User: Which surface of the target does this nanobody cover? The target is protein HRI1 from Sordariomycetes, possibly a single domain of it.

Target sequence: MGSISIRRYIRWPPGPPQEPTSTIVLTSPARRFVDLRILDPTPAEAAAATVLLPTTRLDWAIAGTSESWTRTTEAGDNSDMFPQPGGTETLEKGRMVNPATGREADYEELWADEEPTAIPLLPGGGNGGGTGGSRCVVLRLDDPGRGARGLVVLLGRYCQGLIRVGEGLGVERWQWREEEGWGAAARIGTVPVPCEQIIGRLSELLEVGKELREGVNVWEVVEHA

Starting nanobody: EVQLVESGGRLVRTGGSLRLSCAASGYTSSIALVGWFRQAPGKEREVVAAIVPGGRYTWYADSVKGRFTISRDNAKNTVYLQMNSLKPEDTAVYYCARTKSIAFLELGEDEYDYWGQGTQVTVSS

A model of the two together, with the target as the first chain:
């Protein structure tokens, strides 16, 4: 069915929970995914009230497919995963070097598991009627002659994308909010990611094989559910 | 400066098992994609397995799925390749490799910036 995983905290026992990032993993029903780990803005960046962040705010990011990547709880384990009571959270436990101390320590990460809804209709949009019931659309860029690769997953109330063009990089996260509709939550890098265009033209993209052109980049719908 | 050192390669019989290790030293963030590659005599180097930062995702070539397992020991900055049910076709020099980039999309050799020197695995009939 696809999944939305949101990190609530990392903890270095016996210390308190911390969450220095906004970490969201979108996984499509066919197991295409975008995992974005974005460091909290500095106080100056937060005061600027902008979604555009410098590349130093990207902790790391990965995108891939089920043919590319398997979650470790399914294939073998260098950390332990514990579903929590209530069924909406998963606790991850392991050991690694704590970057703050430079020493090996136990850690815990808590993940919230959100069920994907149908993709919300755009506020005031006449095109939204064709999207009722659709839950997921995935677009892929694959242009090896230019070293250009990218993936965008639109799943429920989230859209996240990652692109590389040679050494160039682009990352975007978009979210639906009840009162505001779709809005950008973060943008990192200089290479465009077409999240806004995908959301705005969603009714045209509800079939595998449809294309979206963004400059010289041609993105193809590889999944619709 | 990142240095990668593989160890554990040796001669084993068909059907045997072997564990390779890749230890990283120098400045090493836990934020890296780490892969195992192999190069058989006369062949191009190919990716065998990869593991993301924190270990949440792994990848395997079809030729080794179900037989090989990549893992990482976060405490030791070490990545392992457990190789079971070995076949003569697995004979190769095995290399570990690590990315410099923090944004990962593909598993091709060109995504990896740092390479170990290699460890020889030989699988006899």
């Amino acid at each position: 069915m696809g999944s939305i995983s949101i990190r609530r905290y990392i903890r270095w026992p016996p210390g308190p929970p911390q969450e220095p990032t906004s970490t969201i993993v979108l996984t499509s029903p066919a197991r295409r995914f975008v995992d974005l780990r974005i460091l909290d803005p500095t106080p100056a960046e937060a005061a600027a009230a902008t979604v555009l962040l410098p590349t130093t705010r990207l902790d790391w990011a990965i995108a891939g497919t089920s043919e590319s990547w398997t979650r470790t709880t399914e294939a073998g384990d260098n950390s332990d995963m514990f579903p929590q009571p209530g069924g909406t959270e998963t606790l991850e436990k392991g050991r690694m070097v704590n970057p703050a101390t430079g020493r090996e320590a136990d850690y815990e990460e808590l993940w919230a598991d959100e069920e994907p809804t149908a993709i919300p209709l755009l506020p005031g949009g006449g095109n939204g009627g064709g999207t009722g019931g659709s839950r997921c659309v995935v677009l892929r860029l694959d242009d090896p002659g230019r070293g250009a690769r990218g993936l965008v997953v639109l799943l429920g109330r989230y859209c996240q994308g990652l692109i590389r063009v040679g050494e160039g990089l682009g990352v975007e996260r978009w979210q639906w909010r009840e009162e505001e509709g779709w809005g950008a939550a973060a943008r990192i890098g200089t290479v465009p990611v077409p999240c806004e265009q995908i959301i705005g033209r969603l009714s045209e993209l509800l079939e595998v094989g449809k294309e979206l052109r963004e400059g010289v980049n041609v993105w193809e719908v590889v999944e619709h559910a | 400066e990142v240095q990668l050192v593989e160890s554990g390669g040796r001669l084993v019989r068909t059907g045997g098992s072997l564990r390779l290790s890749c230890a990283a030293s120098g400045y090493t963030s836990s934020i890296a994609l780490v892969g195992w590659f192999r190069q058989a005599p006369g062949k191009e180097r190919e990716v065998v397995a990869a593991i993301v930062p924190g270990g949440r995702y792994t990848w395997y070539a079809d030729s080794v799925k179900g037989r090989f397992t990549i893992s990482r020991d976060n405490a030791k900055n070490t990545v392992y390749l457990q190789m079971n049910s070995l076949k003569p076709e697995d004979t190769a020099v095995y290399y570990c490799a690590r990315t410099k980039s923090i944004a990962f999309l593909e598993l091709g050799e060109d995504e990896y910036d740092y390479w170990g020197q290699g460890t020889q695995v030989t699988v006899s009939s």

Model: It covers a surface of strands and adjoining loops, where aromatic and aliphatic side chains lie among charged ones. The binder's CDR2 sits around target W60 and W69, while CDR3 pairs with the backbone of target A61 and A63 and extends toward L162. The structures and binding effects described here all come from computation, not experiment.

User: Is binding impaired by W59Q?

Model: Yes, it is predicted to be impaired, so the starting design remains the running best. In CDR2, the tryptophan rests against target S68 and W69. Glutamine keeps only W69, the pose shifts, and CDR3 loses some packing on target R149 and W69. The broad ring probably helps seat the binder.

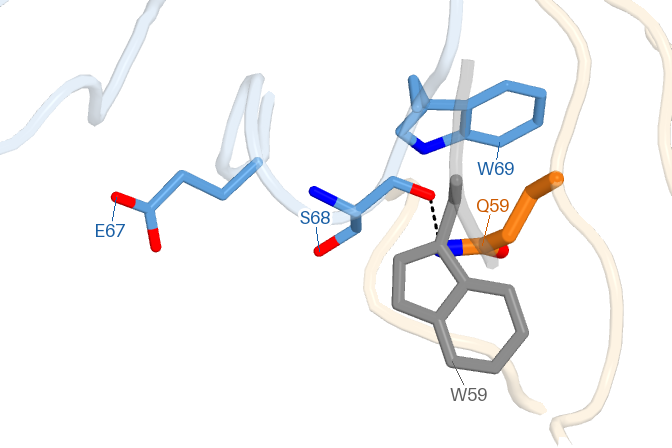
W59Q is shown near target E67, S68 and W69, with the old side chain gray, the new one orange and target residues blue. In every panel, a dashed line is a polar contact in that particular model; the discussion ignores those that don't recur across predictions.

User: What impact does E106D have on binding strength?

Model: Predicted strength is essentially unaffected, and the change is not kept. This CDR3 glutamate lies against target R149. The shorter aspartate holds that contact and adds a salt bridge to it, but the charge pairing brings no evident net benefit.

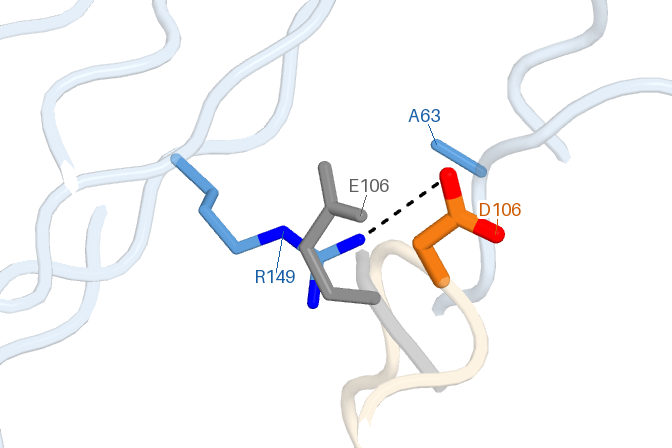
E106D is shown with target A63 and R149.

User: Is the nanobody a worse binder after E106G than the running best?

Model: No, it is predicted to bind better, and this design becomes the running best. Glycine gives up the packing on target R149 and makes no steady contact of its own, so the contacts don't explain the gain. Its backbone freedom may let CDR3 settle more comfortably than either acidic residue allows.

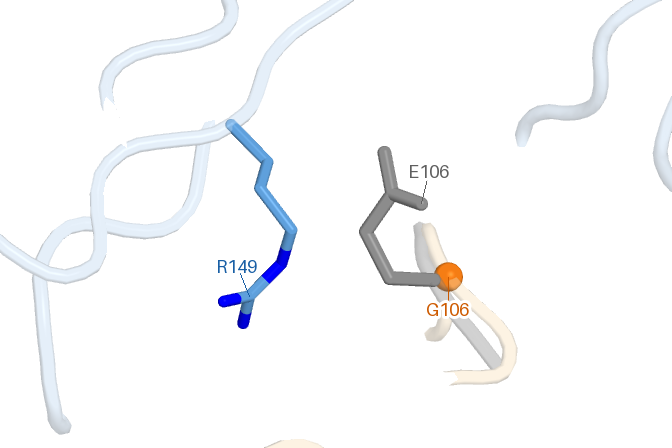
E106G is shown beside target R149.

User: Does I102V impair binding?

Model: No, modelled binding is preserved, and the running best keeps isoleucine. Both CDR3 residues touch target L58 and W60 and form a backbone hydrogen bond with A61. Valine is also branched and hydrophobic, and the carbon it lacks seems dispensable.

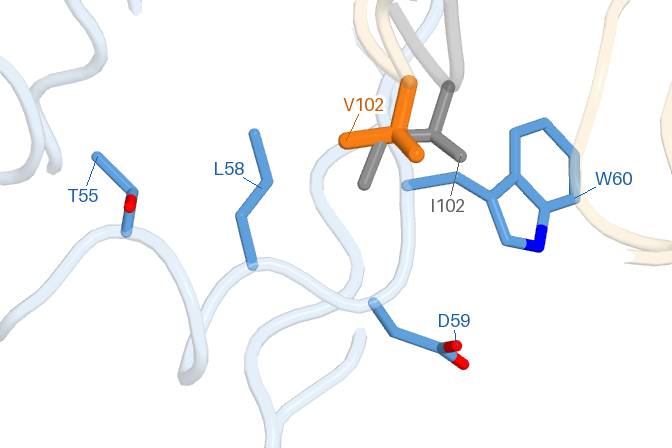
I102V is shown among target T55, L58, D59 and W60.

User: How does I31N affect binding strength?

Model: Predicted strength increases, and the change is carried forward alongside E106G. In CDR1, isoleucine leans on target W60, whereas asparagine hydrogen bonds to both the side chain and backbone of target D59. Binder framework residue A75 also gains contact with target G102. An amide apparently suits this spot because it can engage the polar groups next to the tryptophan.

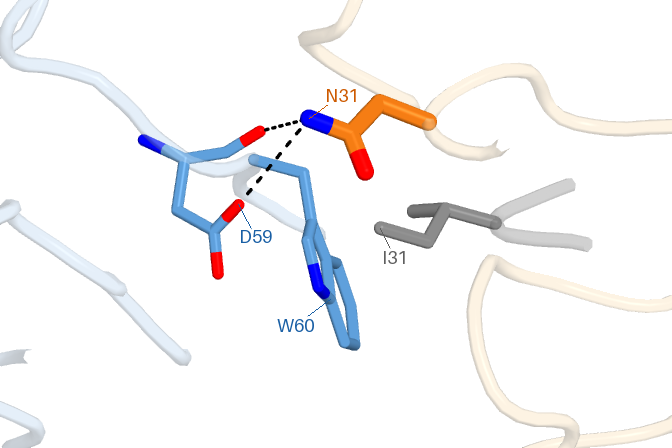
I31N is shown with target D59 and W60.

User: Does the design with A103M bind worse than the running best?

Model: Yes, it is predicted to bind far worse, so alanine stays. This CDR3 residue nestles against target L162, R164 and L169. Methionine keeps those contacts and reaches I163, but target R164 loses its packing with binder S101 and its salt bridge with binder E111. The longer side chain may crowd the site and displace its neighbours.

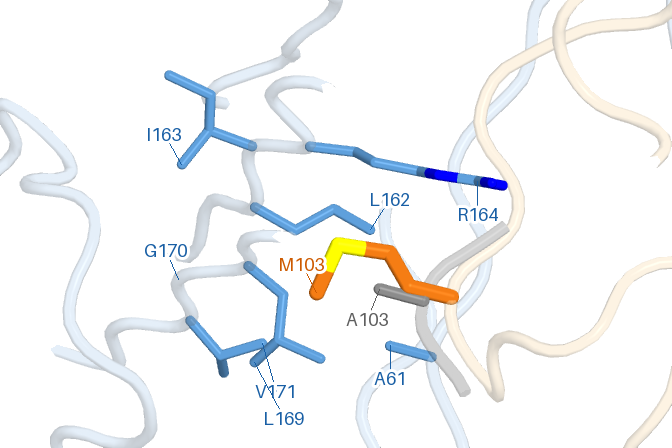
A103M is shown with nearby target residues, including L162, I163, R164 and L169.

User: Is binding impaired by L107V?

Model: Not at all; it is predicted to be enhanced, and V107 joins the running best. Either side chain at this CDR3 position touches target W69. The differences appear at binder R56, which gains packing on target W60 and M96 and a hydrogen bond to target Y107, while losing a backbone hydrogen bond to T72. The smaller valine may help indirectly, by letting CDR2 adjust its fit.

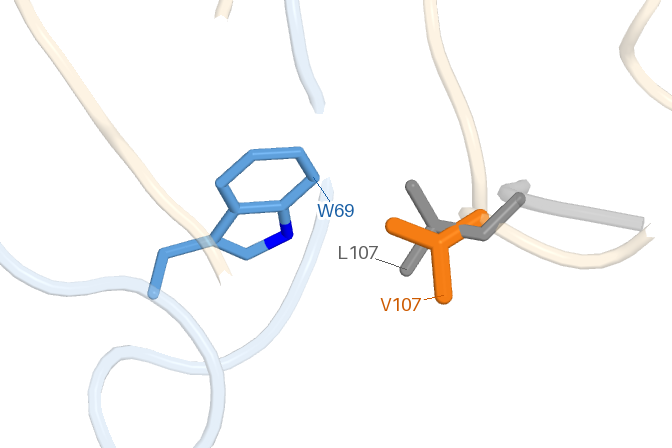
L107V is shown next to target W69.

User: What does N31L do to binding strength?

Model: Computed strength decreases, so asparagine is retained. Leucine cannot make its side-chain hydrogen bonds to target D59 and only grazes D59 and W60. With isoleucine also ranking below asparagine, this CDR1 position appears to prefer a polar partner for the aspartate.

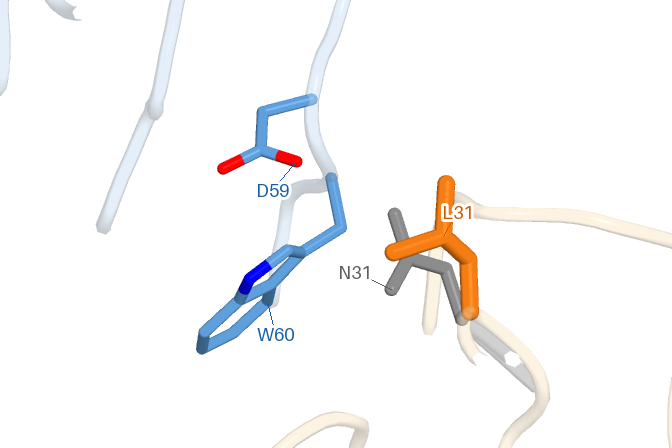
N31L is shown with target D59 and W60.

User: Is the binder worse after A103E than the running best?

Model: Yes, it is expected to bind worse, and the change is dropped. Glutamate retains alanine's packing and adds a salt bridge and a backbone hydrogen bond with target R164. Yet binder S101 loses contact with that arginine, as it does with methionine. Both results suggest limited room here, which a complementary charge does not overcome.

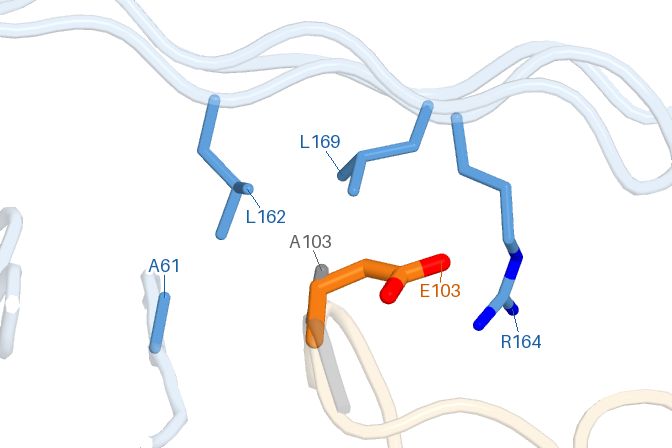
A103E is shown among target A61, L162, R164 and L169.

User: Does F104Y impair binding?

Model: Yes, predicted binding is impaired, so phenylalanine stays. Both CDR3 rings lie against target W60 and I62, with the backbone bonded to A61 and A63. Elsewhere, binder N31 loses a hydrogen bond to target D59. The local contacts offer no explanation, though the added hydroxyl may be poorly accommodated in nonpolar surroundings.

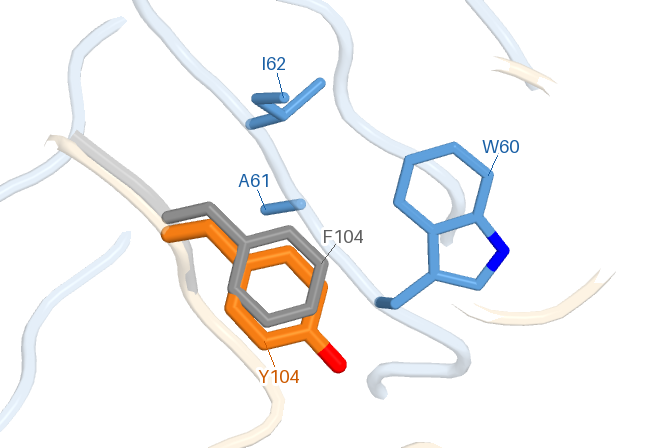
F104Y is shown with target W60, A61 and I62.

User: What is the impact of G55T on binding strength?

Model: Predicted strength falls sharply, and glycine is kept. This CDR2 glycine only brushes target T72. Threonine meets target W60, but binder V52 and P53 lose their hold on that ring, and binder G54 loses its backbone hydrogen bond with target V97. A branched residue probably distorts a turn that relies on glycine's small size and flexibility.

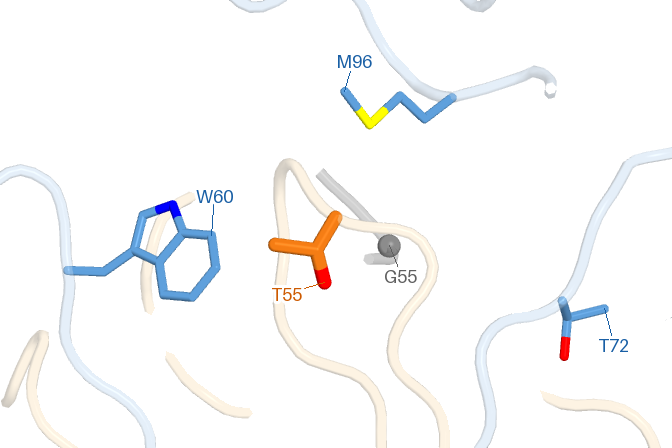
G55T is shown near target W60, T72 and M96.

User: Does L105Y make a worse binder than the running best?

Model: Yes, a far worse one in the predictions, so leucine remains. From CDR3 it fits among target R149, G150, L162, I163 and R164. Tyrosine keeps R149 and G150 and picks up A63, but loses the stretch from L162 to R164. The long, flat ring seems unable to fill the space as a compact aliphatic branch does.

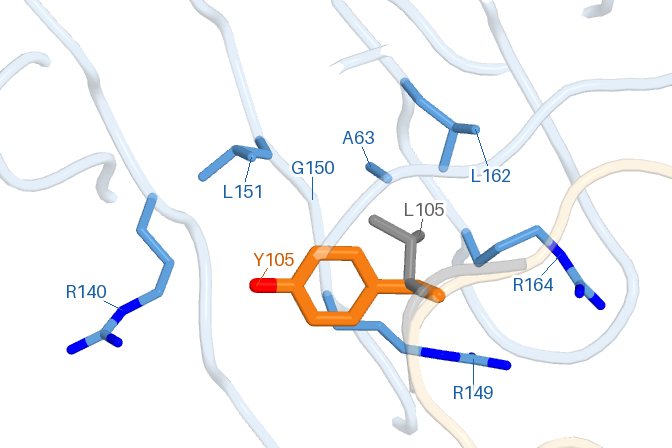
L105Y is shown with surrounding target residues, including A63, R149, G150, L162 and R164.

User: Is binding impaired by Y57F?

Model: Yes, modelled binding is severely impaired, and tyrosine stays. This CDR2 ring contacts target F33, W60, I62, W69 and R71, and its hydroxyl hydrogen bonds to D35. Phenylalanine retains only R71 of these and adds a backbone bond to target T72, while binder G54 loses its bond to target V97. The hydroxyl likely anchors the ring within the aromatic cluster.

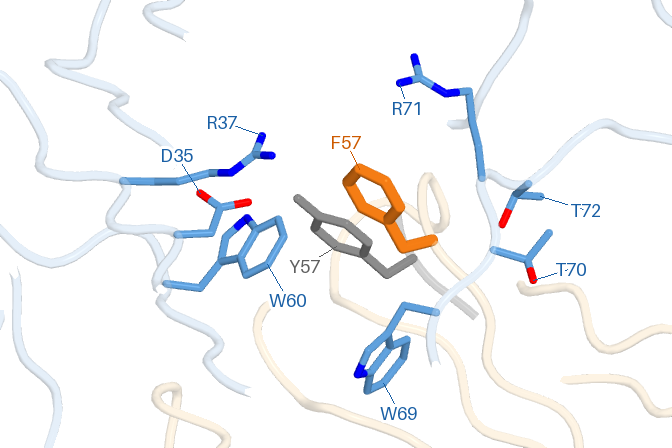
Y57F is shown with target residues including D35, W60, W69, R71 and T72.

User: How does T58M affect binding strength?

Model: Predicted strength is about the same, so threonine is retained. Either CDR2 residue pairs with target T70 backbone to backbone, which probably explains the tolerance for a different side chain. Binder R56 loses its hydrogen bond to target Y107 without evident cost.

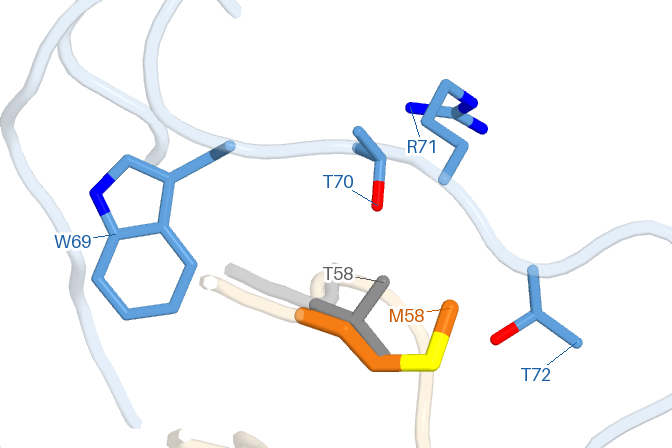
T58M is shown alongside target W69, T70, R71 and T72.

User: Which design is best overall?

Model: The one combining I31N, E106G and L107V. It is predicted to bind far better than the start, and its interface is modelled with confidence.

Its sequence: EVQLVESGGRLVRTGGSLRLSCAASGYTSSNALVGWFRQAPGKEREVVAAIVPGGRYTWYADSVKGRFTISRDNAKNTVYLQMNSLKPEDTAVYYCARTKSIAFLGVGEDEYDYWGQGTQVTVSS

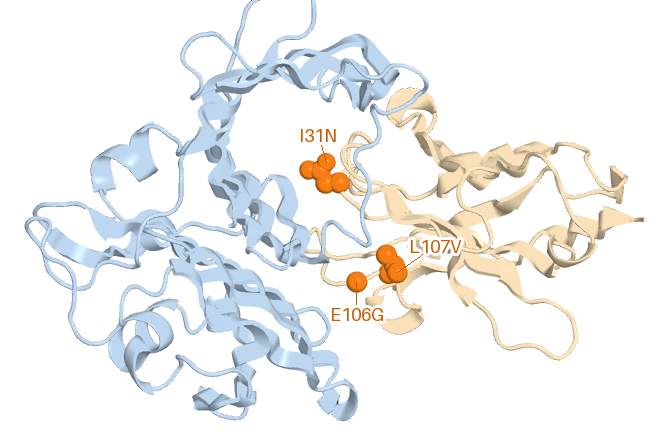
The whole final complex is shown with the target pale blue, the binder pale orange and side chains that differ from the start as orange spheres.

User: What does this target want from a binder?

Model: The predictions favor an interface carried by CDR2 and CDR3. On the binder, that means Y57 with its hydroxyl reaching target D35, a broad ring at 59 against target W69, phenylalanine at 104 against target W60 and I62, and leucine at 105 beside target L162. Around these, they favor asparagine at binder position 31 to hydrogen bond with target D59, glycine at 55 and 106, alanine at 103 and a compact valine at 107. Valine at 102 and methionine at 58 are tolerated.

They disfavor extra bulk at binder positions 55, 103 and 105, aliphatic side chains at 31, glutamine at 59, and exchanging tyrosine and phenylalanine at 57 or 104. An added contact or salt bridge is no guarantee of better predicted binding, especially when neighbouring contacts are lost.